Student: The target is the DNA-binding protein RAV1 from Arabidopsis thaliana: GSSGSSGRSAEALFEKAVTPSDVGKLNRLVIPKHHAEKHFPLPSSNVSVKGVLLNFEDVNGKVWRFRYSYWNSSQSYVLTKGWSRFVKEKNLRAGDVVSFSRSNGQDQQLYIGWKSRSGSDLDASGPSSG

The starting nanobody, numbered sequentially along its chain, is: QVQLVQSGGGLVQAGGSLRLSCAASVRISSLNLMGWYRQAPGKQRELVADIDNDGSTNYADSGKGRFTISRDNAKNTVYLQMNRLKPEDTAVYYCHAFRFRGRAEEAWGQGTQVTVSS

Tutor: All structures and binding changes here are computed predictions, with nothing measured in a lab.

Student: The first variant changes the binder's aspartate 54 to glycine in CDR2 and arginine 101 to glycine in CDR3. Asp54 rests against the target's Leu53, and Arg101 grazes its Gln106 and Gln108. Is this an upgrade?

Tutor: No, a predicted downgrade, with no reliable placement on the target. Two glycines remove side chains and may loosen both loops, but their effects can't be separated. The starting design stays.

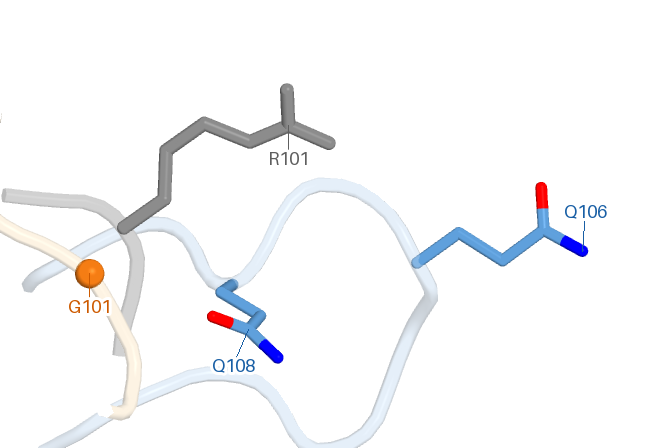
Arginine 101 to glycine near the target's Gln106 and Gln108, with the old side chain gray, the new residue orange and target residues blue. Dashes in these pictures mark polar contacts in a single prediction; the description keeps to bonds found in a majority of the models.

Student: Next are aspartate 54 to methionine and serine 56 to tryptophan, whose CDR2 serine hydrogen-bonds to the target's Lys81. Would you classify this as affinity-enhancing, affinity-reducing or neutral?

Tutor: Neutral, by prediction, so it isn't kept. Met54 still lies against the target's Leu53, while Trp56 gives up the hydrogen bond and only brushes Lys50 and Arg67. The binder's Arg103 gains packing and its Asp52 and Phe100 lose some, so the changes may cancel.

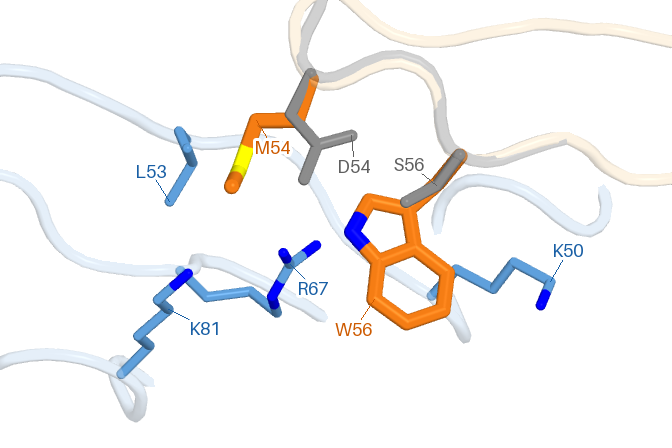
Aspartate 54 to methionine and serine 56 to tryptophan, with the target's Lys50, Leu53, Arg67 and Lys81.

Student: What would you expect leucine 33 to asparagine and glycine 102 to serine to do to binding? Leu33, in CDR1, sits against the target's Val52, and Gly102, in CDR3, skims its Arg102 and Gln108.

Tutor: Probably weaken it, and the modelled arrangement becomes uncertain. A polar amide may be a poor partner for valine, or the loop may need glycine's flexibility.

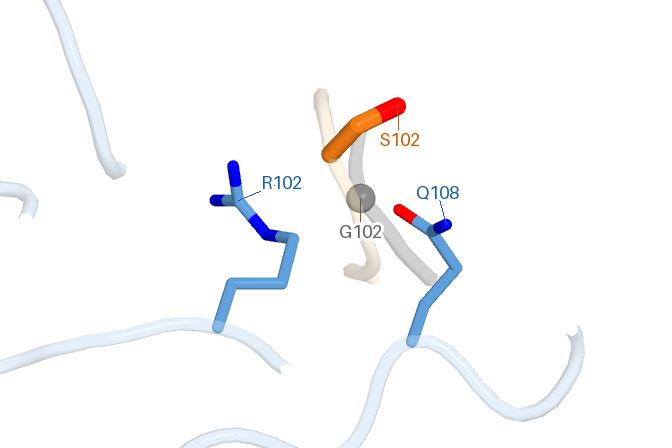
Glycine 102 to serine beside the target's Arg102 and Gln108.

Student: In CDR3, Phe98 packs against the target's Pro43 and Val52, and Phe100 against Phe40, Pro41, Leu54 and Leu110. With phenylalanine 98 to tyrosine and phenylalanine 100 to tyrosine, would the complex be more or less stable?

Tutor: More stable in the prediction, making this the best design so far. Both rings keep most of their packing, while Tyr98 hydrogen-bonds to the backbone of the target's Pro41 and Tyr100 to that of His39. Tyrosine seems to suit a hydrophobic patch edged with accessible backbone, though neither mutation can be credited alone.

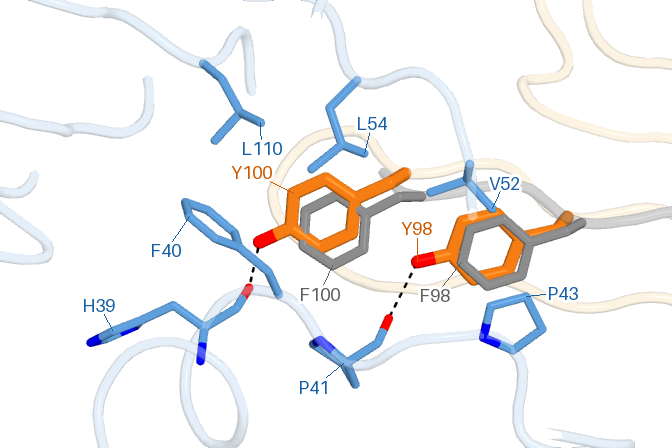
Phenylalanine 98 to tyrosine and phenylalanine 100 to tyrosine among the target's His39, Phe40, Pro41, Pro43, Val52, Leu54 and Leu110.

Student: Building on that, are asparagine 58 to aspartate and glycine 102 to glutamine an upgrade? Asn58, in CDR2, leans on the target's Lys50, and Gly102's backbone now hydrogen-bonds to its Arg102.

Tutor: No, they are a computed downgrade. Asp58 touches Lys50 without forming a salt bridge, and Gln102 trades the hydrogen bond for packing against the target's Gln108. Losing that bond may matter, although the binder's Arg101 gains one to the target's Gln106 backbone.

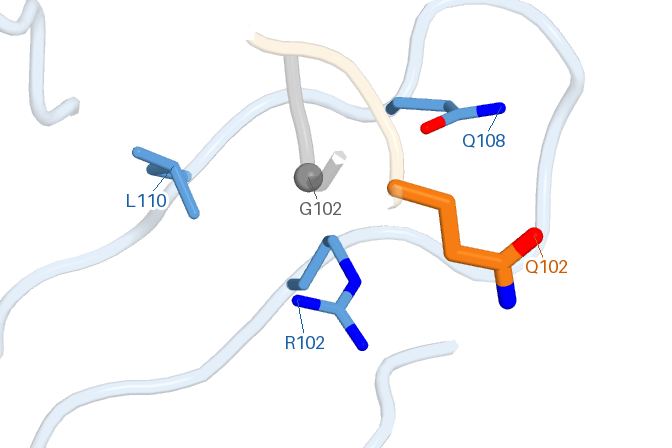
Glycine 102 to glutamine near the target's Arg102, Gln108 and Leu110.

Student: How would you classify tyrosine 100 to proline with glycine 102 to methionine? They replace the ring bonded to the target's His39 and the glycine bonded to its Arg102.

Tutor: As affinity-reducing in the prediction, with no dependable binding geometry. Proline lacks tyrosine's reach and hydroxyl, and both mutations restrict the backbone, so CDR3 may no longer fit.

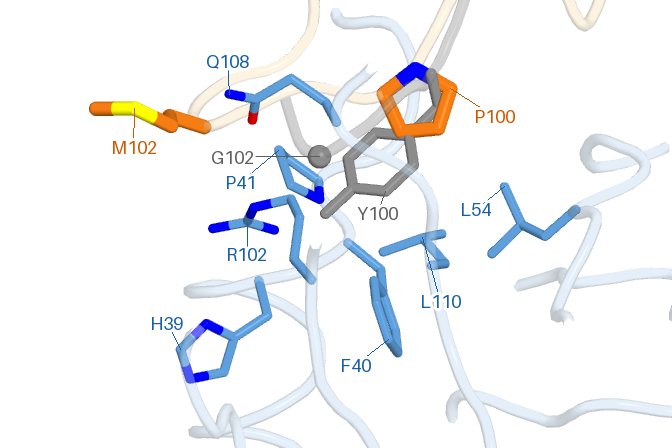
Tyrosine 100 to proline and glycine 102 to methionine, with the target's His39, Phe40, Leu54, Arg102 and Leu110.

Student: Asp52, in CDR2, forms salt bridges with the target's Lys50 and Arg67 and touches Leu53. What should aspartate 52 to tyrosine do, together with tyrosine 98 to histidine at the ring on the target's Pro43 and Val52?

Tutor: Probably weaken binding a great deal, and no clear docking emerges. Tyrosine can't supply the negative charge those basic residues seem to favor, and histidine offers a smaller, more polar ring.

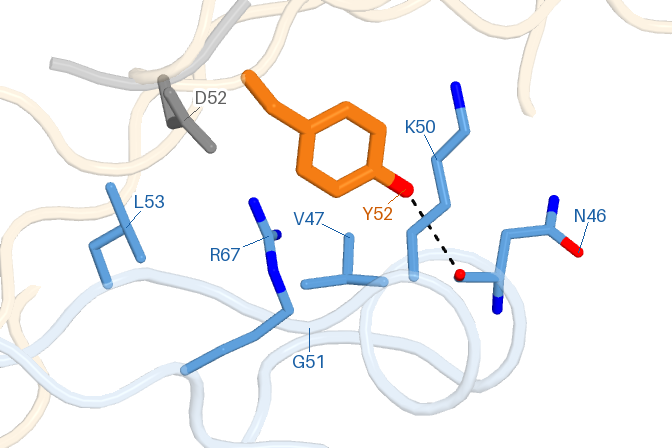
Aspartate 52 to tyrosine near the target's Lys50, Leu53 and Arg67.

Student: In CDR1, Asn32 hydrogen-bonds to the backbone of the target's Leu53, and Leu33 meets Val52. Would asparagine 32 to aspartate and leucine 33 to valine make the complex more or less stable?

Tutor: Much less stable, as modelled, with the nanobody's position unresolved. The mutations look conservative, but aspartate lacks the amide that can donate a hydrogen bond to a backbone carbonyl, and valine may fall short of its partner.

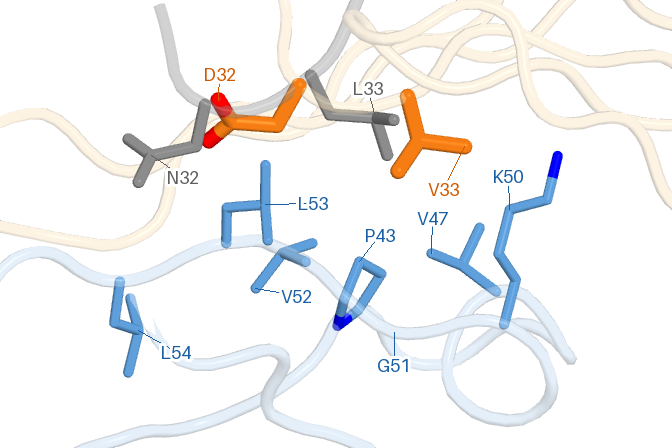
Asparagine 32 to aspartate and leucine 33 to valine beside the target's Val52, Leu53 and Leu54.

Student: Is threonine 57 to asparagine with tyrosine 100 to threonine an upgrade? Thr57, in CDR2, has no consistent partner, while Tyr100 lies against the target's Phe40, Leu54 and Leu110.

Tutor: No, a large predicted downgrade, without a trustworthy complex. I suspect position 100, since threonine keeps a hydroxyl but is too short to cover that patch. Asn57 could also contribute.

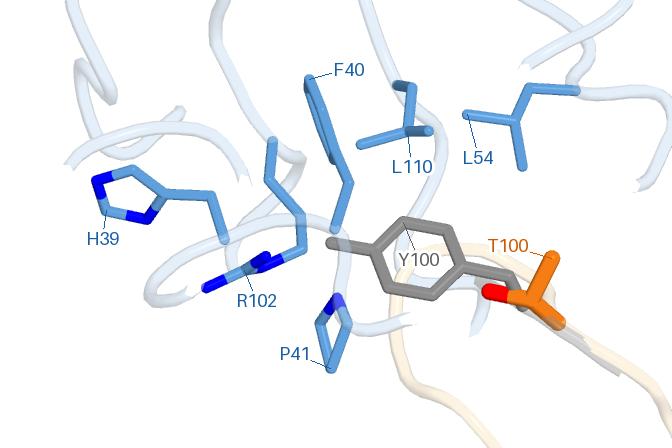
Tyrosine 100 to threonine among the target's His39, Phe40, Leu54 and Leu110.

Student: Classify leucine 33 to phenylalanine with alanine 104 to glycine. Leu33 contacts the target's Val52, and Ala104, in CDR3, rests on its Pro41.

Tutor: Strongly affinity-reducing, the prediction says, and the fit is left undefined. Phenylalanine is hydrophobic but may be too bulky here, while glycine removes the methyl group that meets Pro41.

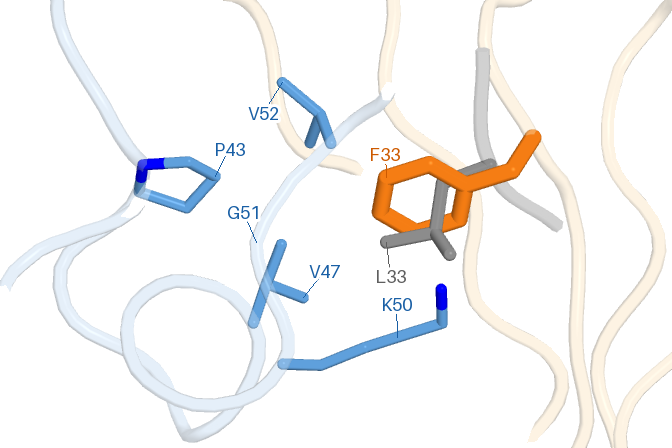
Leucine 33 to phenylalanine near the target's Pro43, Lys50 and Val52.

Student: What do you expect from aspartate 50 to tyrosine and tyrosine 98 to leucine? Asp50, in CDR2, forms a salt bridge with the target's Lys50, and Tyr98 bonds to its Pro41 backbone.

Tutor: Probably weaker binding, and the nanobody shifts on the target. Tyr50 merely packs against Lys50, and Leu98 still touches Pro43 and Val52 but loses the hydrogen bond. The binder's Glu106 also lets go of the target's Ser44. Packing alone seems a poor replacement for these polar contacts.

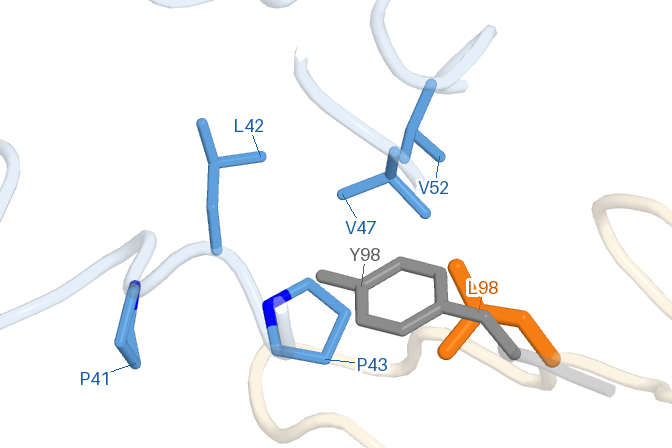
Tyrosine 98 to leucine beside the target's Pro41, Pro43 and Val52.

Student: Asn53, in CDR2, lightly touches the target's Leu53, Asn55 and Arg65, and Arg103, in CDR3, brushes its Gln108. Would asparagine 53 to histidine and arginine 103 to threonine leave the complex more or less stable?

Tutor: Much more stable by prediction, so this becomes the best design so far. His53 only grazes the target's Asn55 and Arg65, and Thr103 its Pro41. Tyr100 now packs against the target's Arg102 and no longer against His39, while Gly102 loses its hydrogen bond. These contacts don't explain so large a gain. Removing a positive charge near the target's Arg102 might help, but that is a guess.

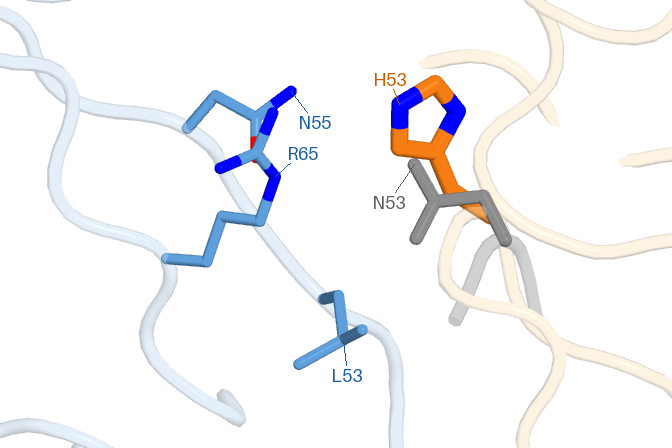
Asparagine 53 to histidine near the target's Leu53, Asn55 and Arg65.

Student: From there, are tyrosine 98 to tryptophan and tyrosine 100 to tryptophan an upgrade? The tyrosines bond to the target's backbone at Pro41 and His39, and Tyr100 now also bonds to its Arg102.

Tutor: No, a steep computed downgrade, with no convincing placement. Tryptophan is larger and has no hydroxyl, so being aromatic apparently isn't enough at one or both positions.

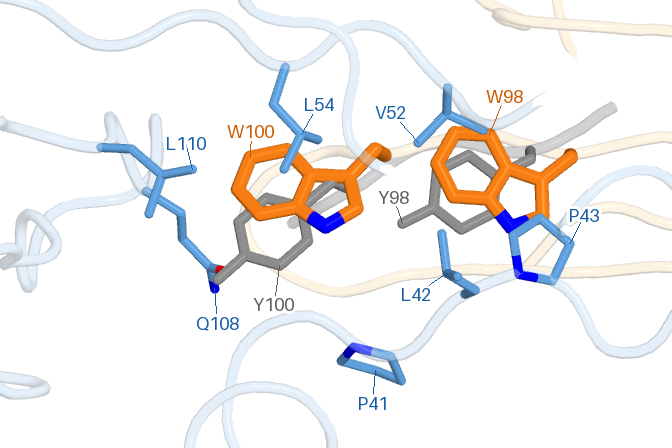
Tyrosine 98 to tryptophan and tyrosine 100 to tryptophan, with the target's Pro41, Pro43, Val52, Leu54 and Leu110.

Student: How would you classify serine 56 to threonine with glutamate 106 to leucine? Ser56 just reaches the target's Lys81, while Glu106, in CDR3, lies on Pro43 and hydrogen-bonds to Ser44 and Ser45.

Tutor: As sharply affinity-reducing in the prediction, with the binding mode uncertain. Leucine's side chain can't hydrogen-bond to those serines. That seems the likelier cause, since position 56 accepted even tryptophan in an earlier pair.

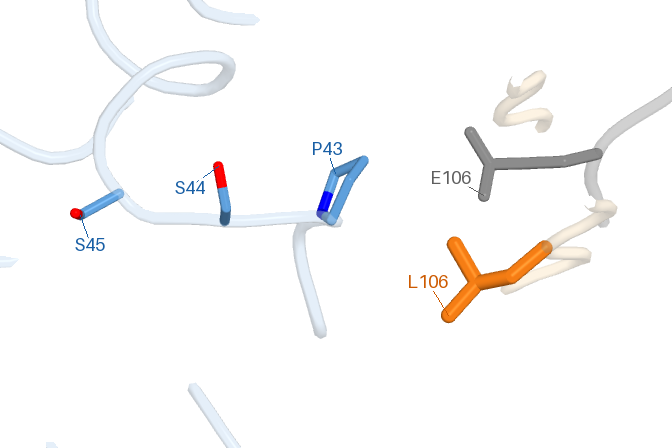
Glutamate 106 to leucine beside the target's Pro43, Ser44 and Ser45.

Student: What would tyrosine 100 to alanine and arginine 101 to leucine do to binding? Tyr100 covers the target's hydrophobic patch, and Arg101 bonds to its Gln106 backbone and packs against Gln108.

Tutor: Probably weaken it greatly, and the partners find no reliable arrangement. Alanine would leave the patch largely uncovered, and leucine lacks arginine's hydrogen-bonding tip.

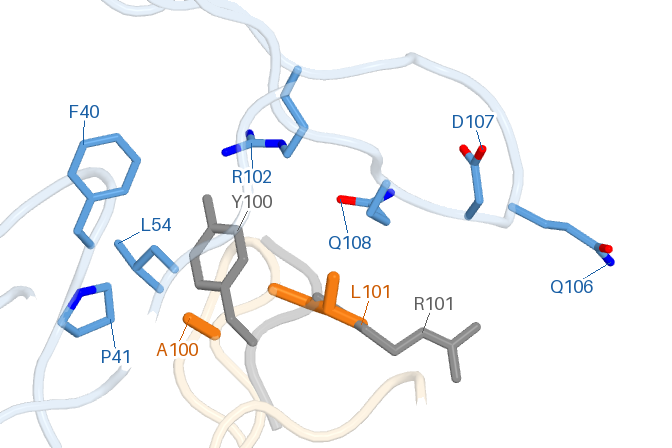
Tyrosine 100 to alanine and arginine 101 to leucine, with the target's Phe40, Leu54, Arg102, Gln106 and Gln108.

Student: With leucine 33 to glutamate and tyrosine 100 to glutamate, would the complex be more or less stable? Leu33 now only skims the target's Asn46 and Val52, while Tyr100 meets Phe40, Leu54, Arg102 and Leu110.

Tutor: Far less stable, as computed, with no credible docking. Despite the nearby arginine, burying carboxylates against mostly hydrophobic surface is likely to be costly.

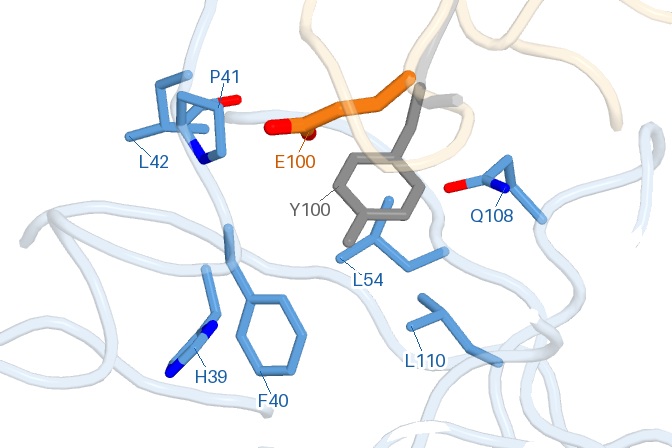
Tyrosine 100 to glutamate among the target's His39, Phe40, Leu54 and Leu110.

Student: Which design is best overall?

Tutor: The one combining phenylalanine 98 to tyrosine, phenylalanine 100 to tyrosine, asparagine 53 to histidine and arginine 103 to threonine. It is predicted to bind far better than the start, with a confidently modelled interface: QVQLVQSGGGLVQAGGSLRLSCAASVRISSLNLMGWYRQAPGKQRELVADIDHDGSTNYADSGKGRFTISRDNAKNTVYLQMNRLKPEDTAVYYCHAYRYRGTAEEAWGQGTQVTVSS

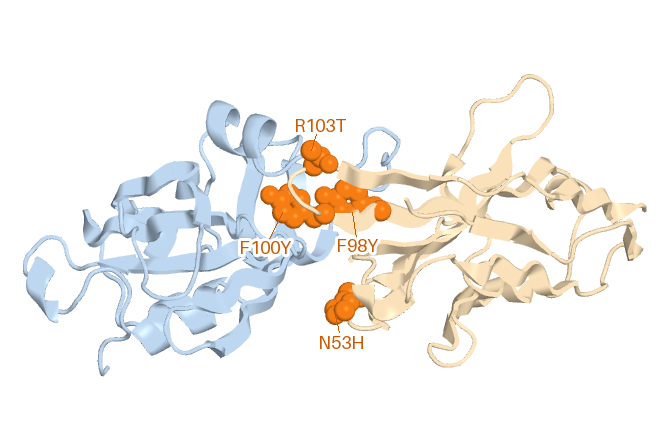
The whole final complex, with the target pale blue, the binder pale orange and side chains that differ from the start as orange spheres.

Student: What does this target want from a binder?

Tutor: The predictions favor tyrosines at binder positions 98 and 100, covering the target's Pro43, Val52, Phe40, Leu54 and Leu110 while hydrogen-bonding to its backbone. Around them, they favor Asp52 facing the target's Lys50 and Arg67, Asn32 bonding to its Leu53 backbone, Arg101 reaching its Gln106, and Glu106 meeting its Ser44 and Ser45. His53 and Thr103 are favored together, for unclear reasons, while positions 54 and 56 appear more tolerant.

They disfavor small, charged or oversized replacements for the tyrosines, and exchanging salt bridges or hydrogen bonds for packing alone. Every variant replacing the binder's Leu33 or Gly102 also fares worse. Since all the mutations come in pairs, each single-position preference remains an inference.